# A nanobody interface with the occlusion protein

A lysine on a helix of the target, the occlusion protein, was the most distinctive residue of the site: the starting nanobody met it with a salt bridge, backbone hydrogen bonds and aromatic packing. All structures and all gains or losses in binding described here came from computation, and none was tested experimentally.

Target sequence: MKNIIRAIKKLFGKYESGYEYWVYFNEIIIQPEFEKTLPRKIKFSQKMDYYLKHGEFQSPIILNRDFVLVDGYTSYLIAQKCHIDKVSVCFEK

Starting nanobody: QVQLVESGGGLVQAGGSLRLSCAASGSTSSILVTGWYRQAPGKQRDFLAVITSTGSTSYADSVKGRFTISRDNAKNTAYLQMNSLKVEDTAVYYCAADTRGRVLFEYWGQGTQVTVSS

Backbone model:
Amino acid sequence: MKNIIRAIKKLFGKYESGYEYWVYFNEIIIQPEFEKTLPRKIKFSQKMDYYLKHGEFQSPIILNRDFVLVDGYTSYLIAQKCHIDKVSVCFEK
Amino acid sequence: QVQLVESGGGLVQAGGSLRLSCAASGSTSSILVTGWYRQAPGKQRDFLAVITSTGSTSYADSVKGRFTISRDNAKNTAYLQMNSLKVEDTAVYYCAADTRGRVLFEYWGQGTQVTVSS
Repeated sequence: MKNIIRAIKKLFGKYESGYEYWVYFNEIIIQPEFEKTLPRKIKFSQKMDYYLKHGEFQSPIILNRDFVLVDGYTSYLIAQKCHIDKVSVCFEK
Repeated sequence: QVQLVESGGGLVQAGGSLRLSCAASGSTSSILVTGWYRQAPGKQRDFLAVITSTGSTSYADSVKGRFTISRDNAKNTAYLQMNSLKVEDTAVYYCAADTRGRVLFEYWGQGTQVTVSS
């Protein structure tokens, strides 16, 4: 588990890899290529159940510095379906 | 293809209870998530609750503790039990289903009116 630094989100707008950050869900940008991919039904169901039971994603949402999603699309979909206002993300290197 | 039909709406006094039903037909085994929403005139549609195909649930904070989503797989029907109803709960209630894990729900019912009088 990487360090969780909730209070550092605003520090110069700088986001370091290896930490989790809370961001508003509506700040996340999805490229159209991801919308063409469909998670397998079993994978989606397992990850959603995990999230609802534990309050955390089984696979992290990973963003680049422009807040564009680069990995964790299934977790993004789960957050959308549950109408999560703030979501924990990681940033890529 | 999935079709959804809501029922159980009506007029109820504040403090009362009402159970809505969402009957699904068609390719119902493909449903991953069923949700309930509502929309009052002139307002945006509000999220209420979701239930997964395995029974896990999530609720909007505004209805947590008062509303309960459930389902009966044998009847292909989801339910929304609404207790301690308030005038502010007056709206058209919609169920929705997702079969593919997309951003938006693919299928929507036509809605059922719930009116709560004081």

Residues were numbered sequentially along each chain, not by an antibody scheme. The nanobody's CDR3 surrounded that lysine, Lys81, while CDR1 lay against target Lys41, Phe44 and Met48, and CDR2 faced target Asp49. Framework residues Tyr37 and Phe47 met target His83. At each step, a script made several swaps in the parent, the best nanobody up to that point.

## CDR contacts from Lys41 to Cys82

Step 1 made the swaps S56T/V103Y. Ser56 had hydrogen-bonded to target Asp49 and touched Leu52, while Val103 had rested on target Leu77 and Gln80, with backbone hydrogen bonds to Gln80 and Lys81. The variant underperformed in silico and was discarded. It could not be placed reliably on the target, so crowding by the larger tyrosine remained a conjecture.

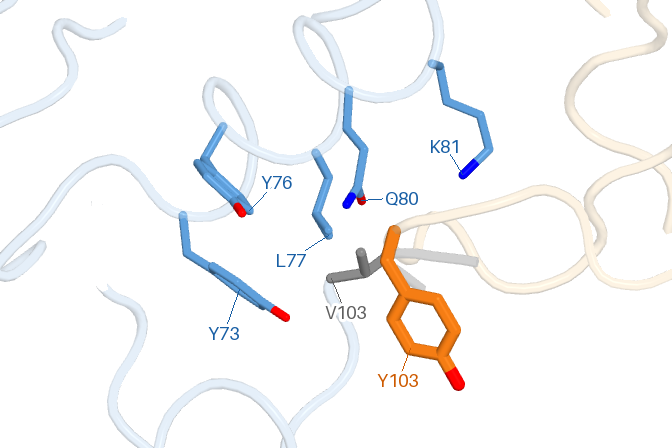
The V103Y swap near target Leu77, Gln80 and Lys81, with the old side chain in gray, the new one in orange and target residues in blue. Throughout, dashed lines are the polar contacts of just the one model drawn; the text goes by what most predictions agree on, which may be fewer bonds.

Step 2 introduced S29N/D98N. The Ser29 backbone had hydrogen-bonded to target Lys41, and Asp98 had formed the salt bridge with target Lys81. The pair was predicted to be deleterious, and the parent was kept. No dependable binding geometry emerged, but asparagine lacks aspartate's charge, making loss of the salt bridge a plausible cause.

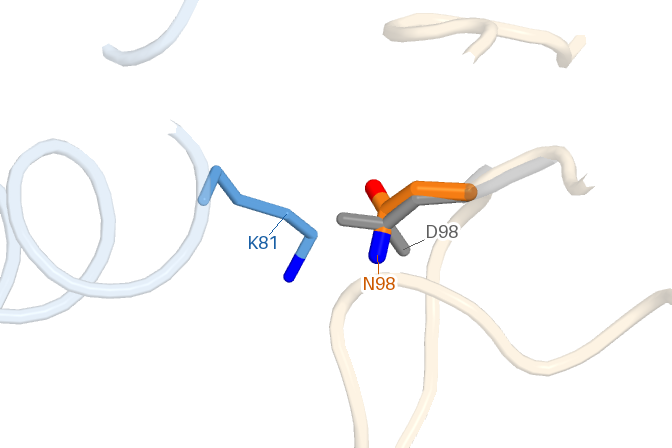
D98N beside target Lys81, overlaid on the parent's pose.

Step 3 combined T54V/S56E/S58L/D98V. Thr54 and Ser56 had hydrogen-bonded to target Asp49, Ser58 had touched target Cys82, and Asp98 had paired with target Lys81. The result was inferior by the score and was dropped. Its placement was uncertain, although removing hydroxyls and adding a negative charge beside Asp49 would be expected to be unfavorable.

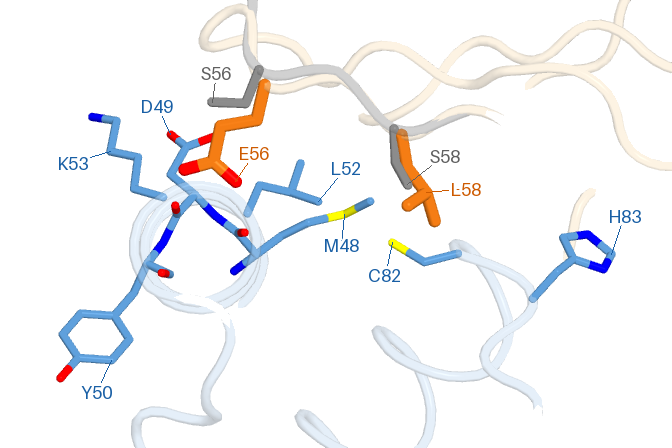
S56E/S58L on the parent's pose, with target Asp49, Leu52 and Cys82.

Step 4 tested S58D/D98V/R100G/F105L. Ser58 had contacted target Cys82, Arg100 had lain against target Leu38, and Asp98 and Phe105 had engaged target Lys81. This variant underperformed in silico and was not retained. The complex was poorly defined; stripping both a charge partner and an aromatic ring from Lys81 may have contributed.

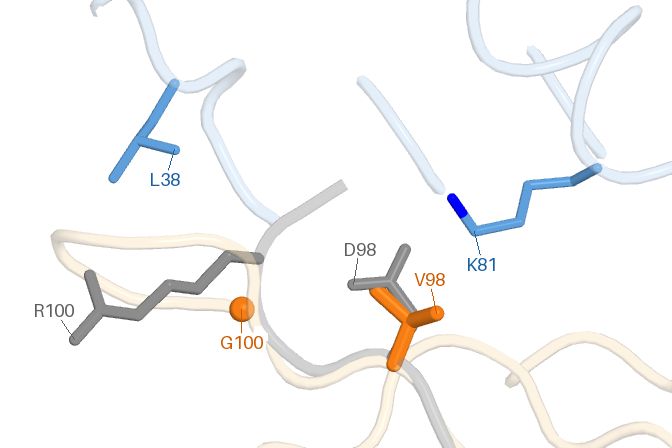
D98V/R100G on the parent's pose, with target Leu38 and Lys81.

In step 5, T57E/V103L changed a threonine that had grazed target Leu52 and the valine seated on target Leu77 and Gln80. The swaps were predicted to be deleterious, leaving the parent in place. With no trustworthy model of the complex, contacts could not explain the result.

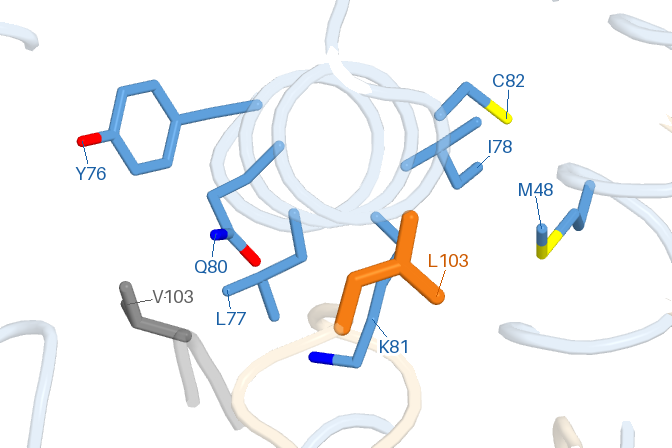
V103L overlaid on the parent's pose near target Leu77, Gln80 and Lys81.

Step 6 made S58I/L104I. Ser58 had sat against target Cys82, and Leu104 had only brushed target Lys81. The variant was inferior by the score and was set aside. Its orientation was unresolved, so a poor fit of the branched isoleucines was only a possibility.

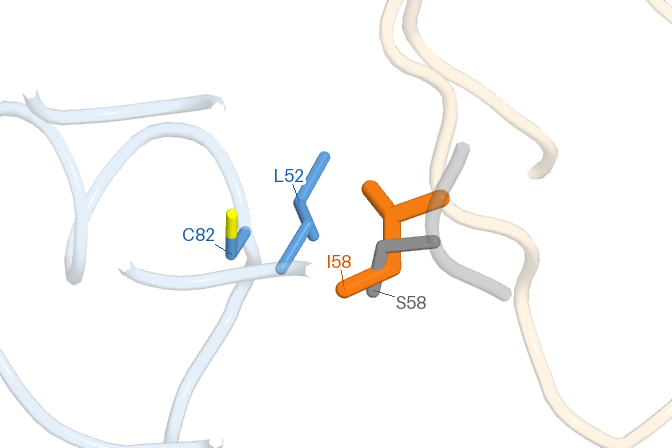
S58I with target Leu52 and Cys82.

Step 7 introduced V33P/R102N. Val33 had packed against target Phe44 and Met48, while Arg102 had touched target Leu38 and bonded through its backbone to Lys81. The variant underperformed in silico, and the starting design remained the parent. No reliable arrangement was found. Proline, which restricts the backbone and lacks an amide hydrogen, may have distorted CDR1.

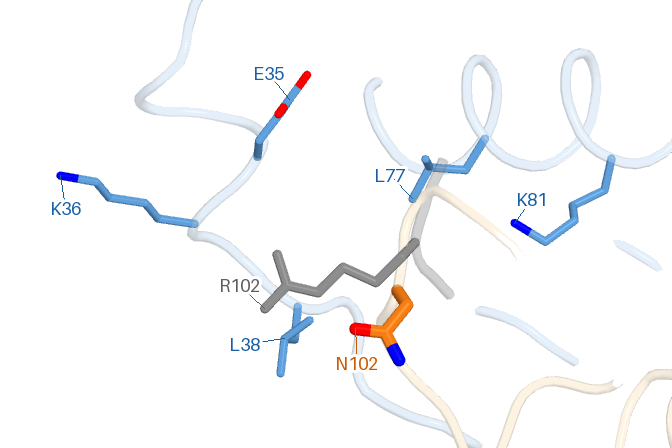
R102N on the parent's pose, with target Glu35, Lys36, Leu38 and Lys81.

## The helix bearing Phe44, Asp49 and Leu52

Step 8 combined T54S/S56L/T99V/R100L. Thr54 and Ser56 had hydrogen-bonded to target Asp49, with Ser56 also touching target Leu52. Thr99 had lacked a stable partner, and Arg100 had leaned on target Leu38. The modelled interface improved greatly, and this variant became the parent.

Ser54 kept the bond to Asp49, while Leu56 lay across target Asp49, Leu52 and Lys53. Neither Val99 nor Leu100 made persistent contact, CDR1 lost its packing against target Phe44, and Val103 lost its backbone bond to target Gln80. Leucine at 56 probably helped by covering nonpolar parts of the helix, although the CDR3 swaps could have acted through loop shape.

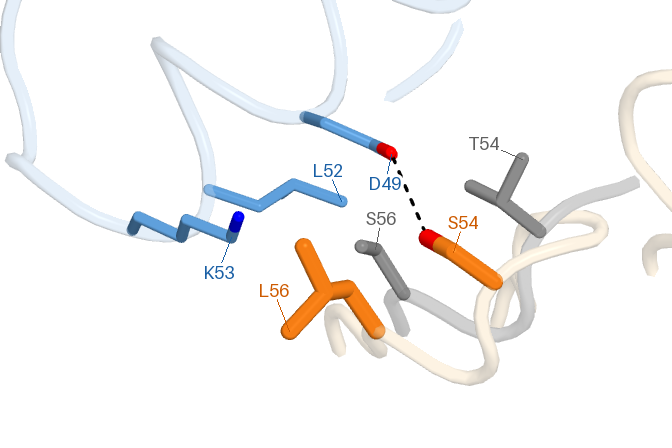
T54S/S56L with target Asp49, Leu52 and Lys53.

Step 9 made V33L/T52S. In the new parent, Val33 had touched target Met48 and Lys81, and Thr52 had contacted Met48 while hydrogen-bonding to target Asp49. The variant outperformed the parent in silico and replaced it.

Leu33 kept the valine's partners and also reached target Phe44, while Ser52 held Asp49 without touching Met48. Leu32 regained Phe44 and Leu100 settled against target Pro39 and Lys41, although packing was lost between Arg102 and target Leu38 and between Phe105 and target Lys81. A longer side chain at 33 and a smaller one at 52 may together have fitted better around Met48.

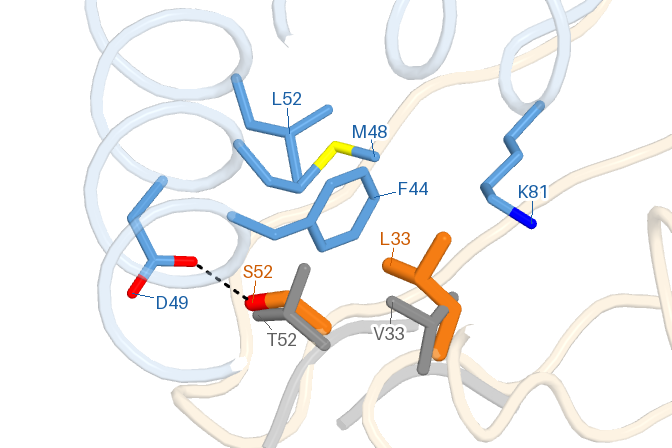
V33L/T52S with target Phe44, Met48, Asp49 and Lys81.

Step 10 tested L32Y/L56Y/R102K/V103T. Leu32 had rested on target Lys41 and Phe44, and Leu56 on target Asp49, Leu52 and Lys53. Arg102 had hydrogen-bonded to the backbone of target Glu35 and Lys36, and Val103 had skimmed target Lys81. The modelled interface deteriorated sharply, and the parent was kept.

Tyr32 contacted target Phe44 and Ser45, Tyr56 added a hydrogen bond to Lys53, and the Thr103 backbone bonded to Lys81. Lys102 merely touched target Leu38, and Leu33 lost Phe44. The new bonds apparently did not offset the disturbed CDR1 packing and the loss of arginine's guanidinium group, which can span neighboring carbonyls.

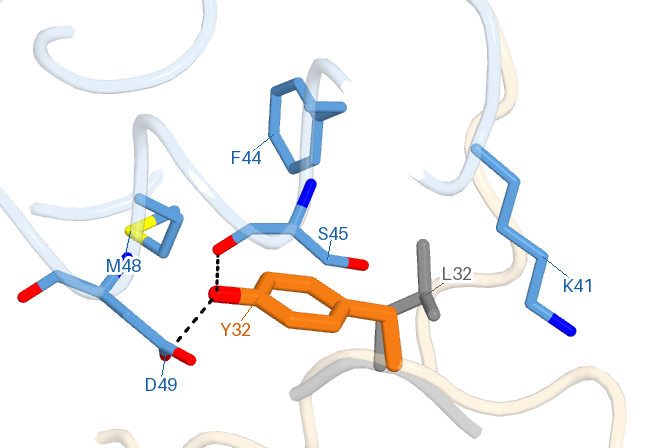
L32Y with target Lys41, Phe44 and Ser45.

Step 11 introduced S52T/L56F/G101S/F105K. Ser52 had bonded to target Asp49 and Leu56 had covered the adjoining helix surface, while Gly101 and Phe105 had lightly touched target Leu38 and Lys81, respectively. The variant was far inferior by the score and was discarded. Its position could not be established, but a new lysine near Lys81 might have caused repulsion.

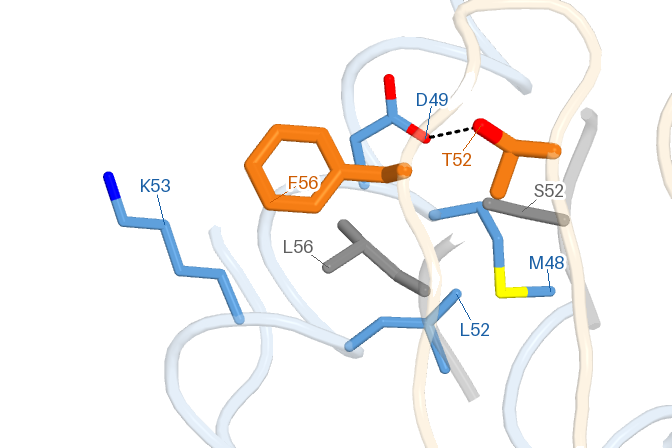
S52T/L56F with target Met48, Asp49, Leu52 and Lys53.

## Lys81 and the CDR2 edge

Step 12 made T57A/F105Y. Both old residues had made only marginal contact, Thr57 with target Leu52 and Phe105 with target Lys81. The pair was predicted to be beneficial and was carried forward. Ala57 stayed peripheral, whereas Tyr105 packed against Lys81 and hydrogen-bonded to its backbone; the Leu104 backbone lost its own bond to that lysine. The tyrosine hydroxyl was the likelier source of the gain, though it was not tested alone.

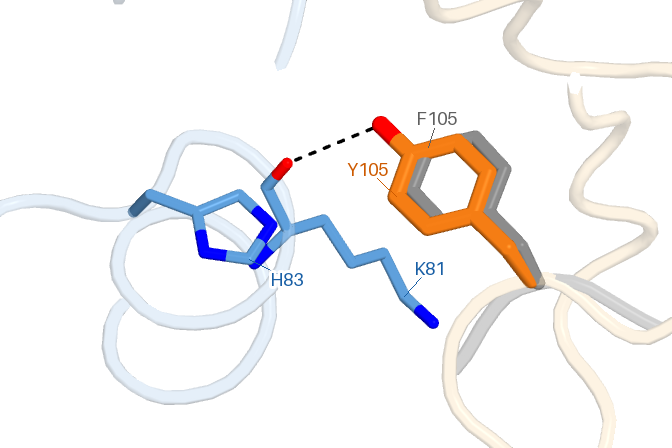
F105Y with target Lys81 and His83.

In step 13, L56S/V99I replaced the leucine then lying on target Asp49 and Leu52 and the valine whose backbone bonded to target Lys41. The variant underperformed in silico and was dropped. Ile99 preserved the backbone bond, but Ser56 reached only Leu52, suggesting that reduced coverage of the helix was responsible.

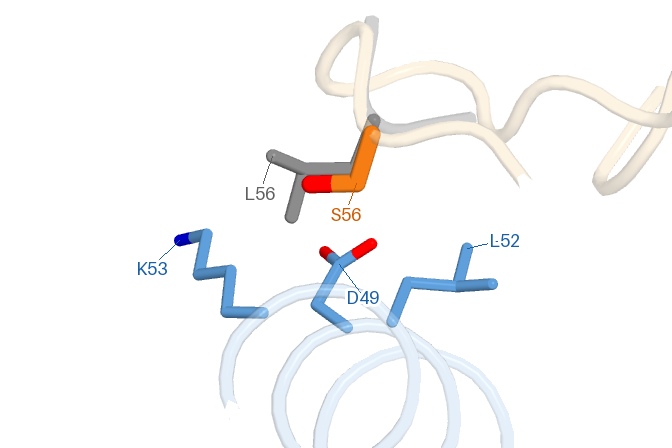
L56S with target Asp49, Leu52 and Lys53.

Step 14 tested S54Q/L56F. Ser54 had hydrogen-bonded to target Asp49, and Leu56 had contacted target Asp49 and Leu52. The change was predicted to be roughly neutral, and the parent was retained. Gln54 touched Asp49 without a hydrogen bond, while Phe56 extended the packing to target Lys53. Broader contact may have balanced the lost bond.

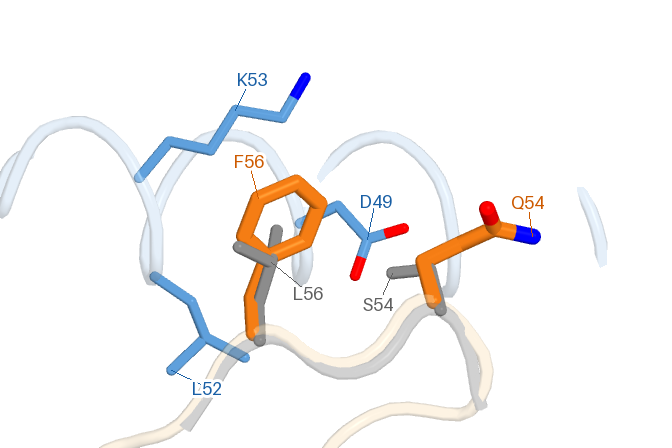
S54Q/L56F with target Asp49, Leu52 and Lys53.

## Around Phe44, Met48 and Lys81

Step 15 made L33V/L100S. Leu33 had spanned target Phe44, Met48 and Lys81, and Leu100 had nestled against target Pro39, Lys41 and Phe44. The modelled interface deteriorated, and neither swap was kept. Val33 retained only Met48, and Ser100 scarcely reached target Leu38 and Pro39. New contacts elsewhere, including binder Val50 against Met48, seemingly could not replace the nonpolar cover over Phe44.

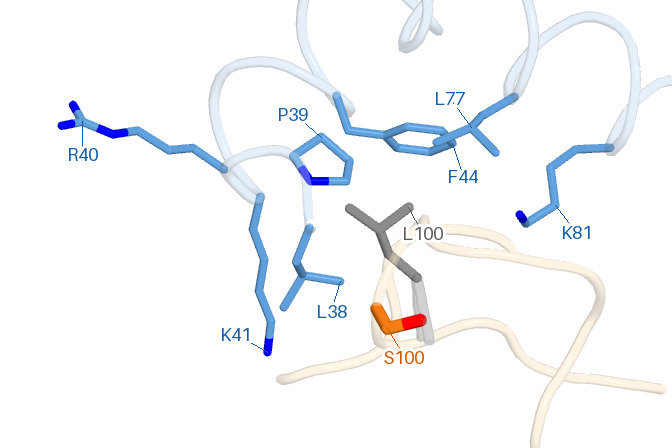
L100S with target Leu38, Pro39, Lys41 and Phe44.

Step 16 introduced S52T/D98Y. Ser52 had hydrogen-bonded to target Asp49, and Asp98 had held its salt bridge with target Lys81. The swaps were predicted to be strongly deleterious and were rejected.

Thr52 touched target Met48 but made no bond to Asp49, and Tyr98 only packed against Lys81. Binder Glu106 took up a salt bridge with that lysine, yet Val99 and Tyr105 lost their hydrogen bonds to the target. The bulky, uncharged tyrosine probably rearranged CDR3. Threonine's share was unclear, since it had bonded to Asp49 in the starting design.

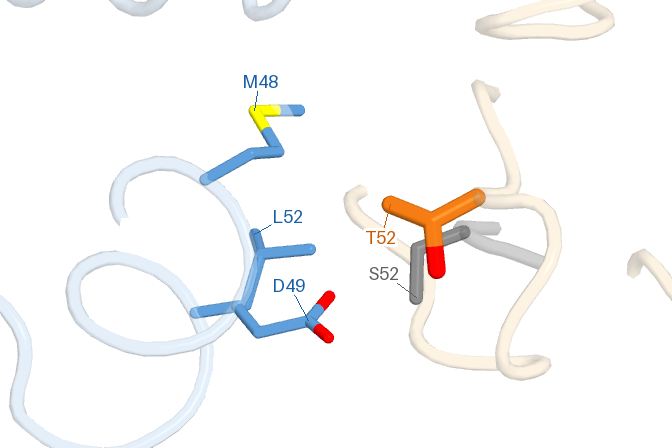
S52T with target Met48, Asp49 and Leu52.

## The interface as a whole

The best design came from step 12 and carried V33L/T52S/T54S/S56L/T57A/T99V/R100L/F105Y. It was far superior to the starting nanobody by the score, and its interface was predicted with confidence.

Final nanobody: QVQLVESGGGLVQAGGSLRLSCAASGSTSSILLTGWYRQAPGKQRDFLAVISSSGLASYADSVKGRFTISRDNAKNTAYLQMNSLKVEDTAVYYCAADVLGRVLYEYWGQGTQVTVSS

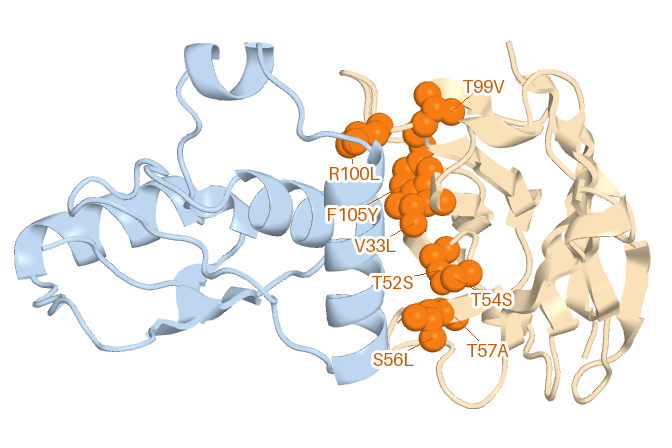
The final complex, with the target in pale blue, the nanobody in pale orange and side chains that differ from the start as orange spheres.

No swap was tested alone, so preferences at single positions remained inferences. The predictions favored leucines at binder positions 32, 33 and 100 around target Phe44, and small hydroxyl side chains at 52 and 54 for target Asp49. Position 56 suited a nonpolar residue lying along the helix toward target Leu52, with leucine retained and phenylalanine apparently tolerated. At target Lys81, the models favored aspartate at binder position 98 to pair with the charge and tyrosine at 105 to reach the backbone. Binder Arg102 held the backbone of target Glu35 and Lys36, while framework Tyr37 and Phe47, never varied, covered target His83.

The predictions disfavored combinations that removed the charge at binder position 98, shortened the leucines at 33, 56 or 100, or replaced Arg102. They also weighed against variants with acidic residues at 56 to 58, tyrosine at 32, proline at 33 or lysine at 105.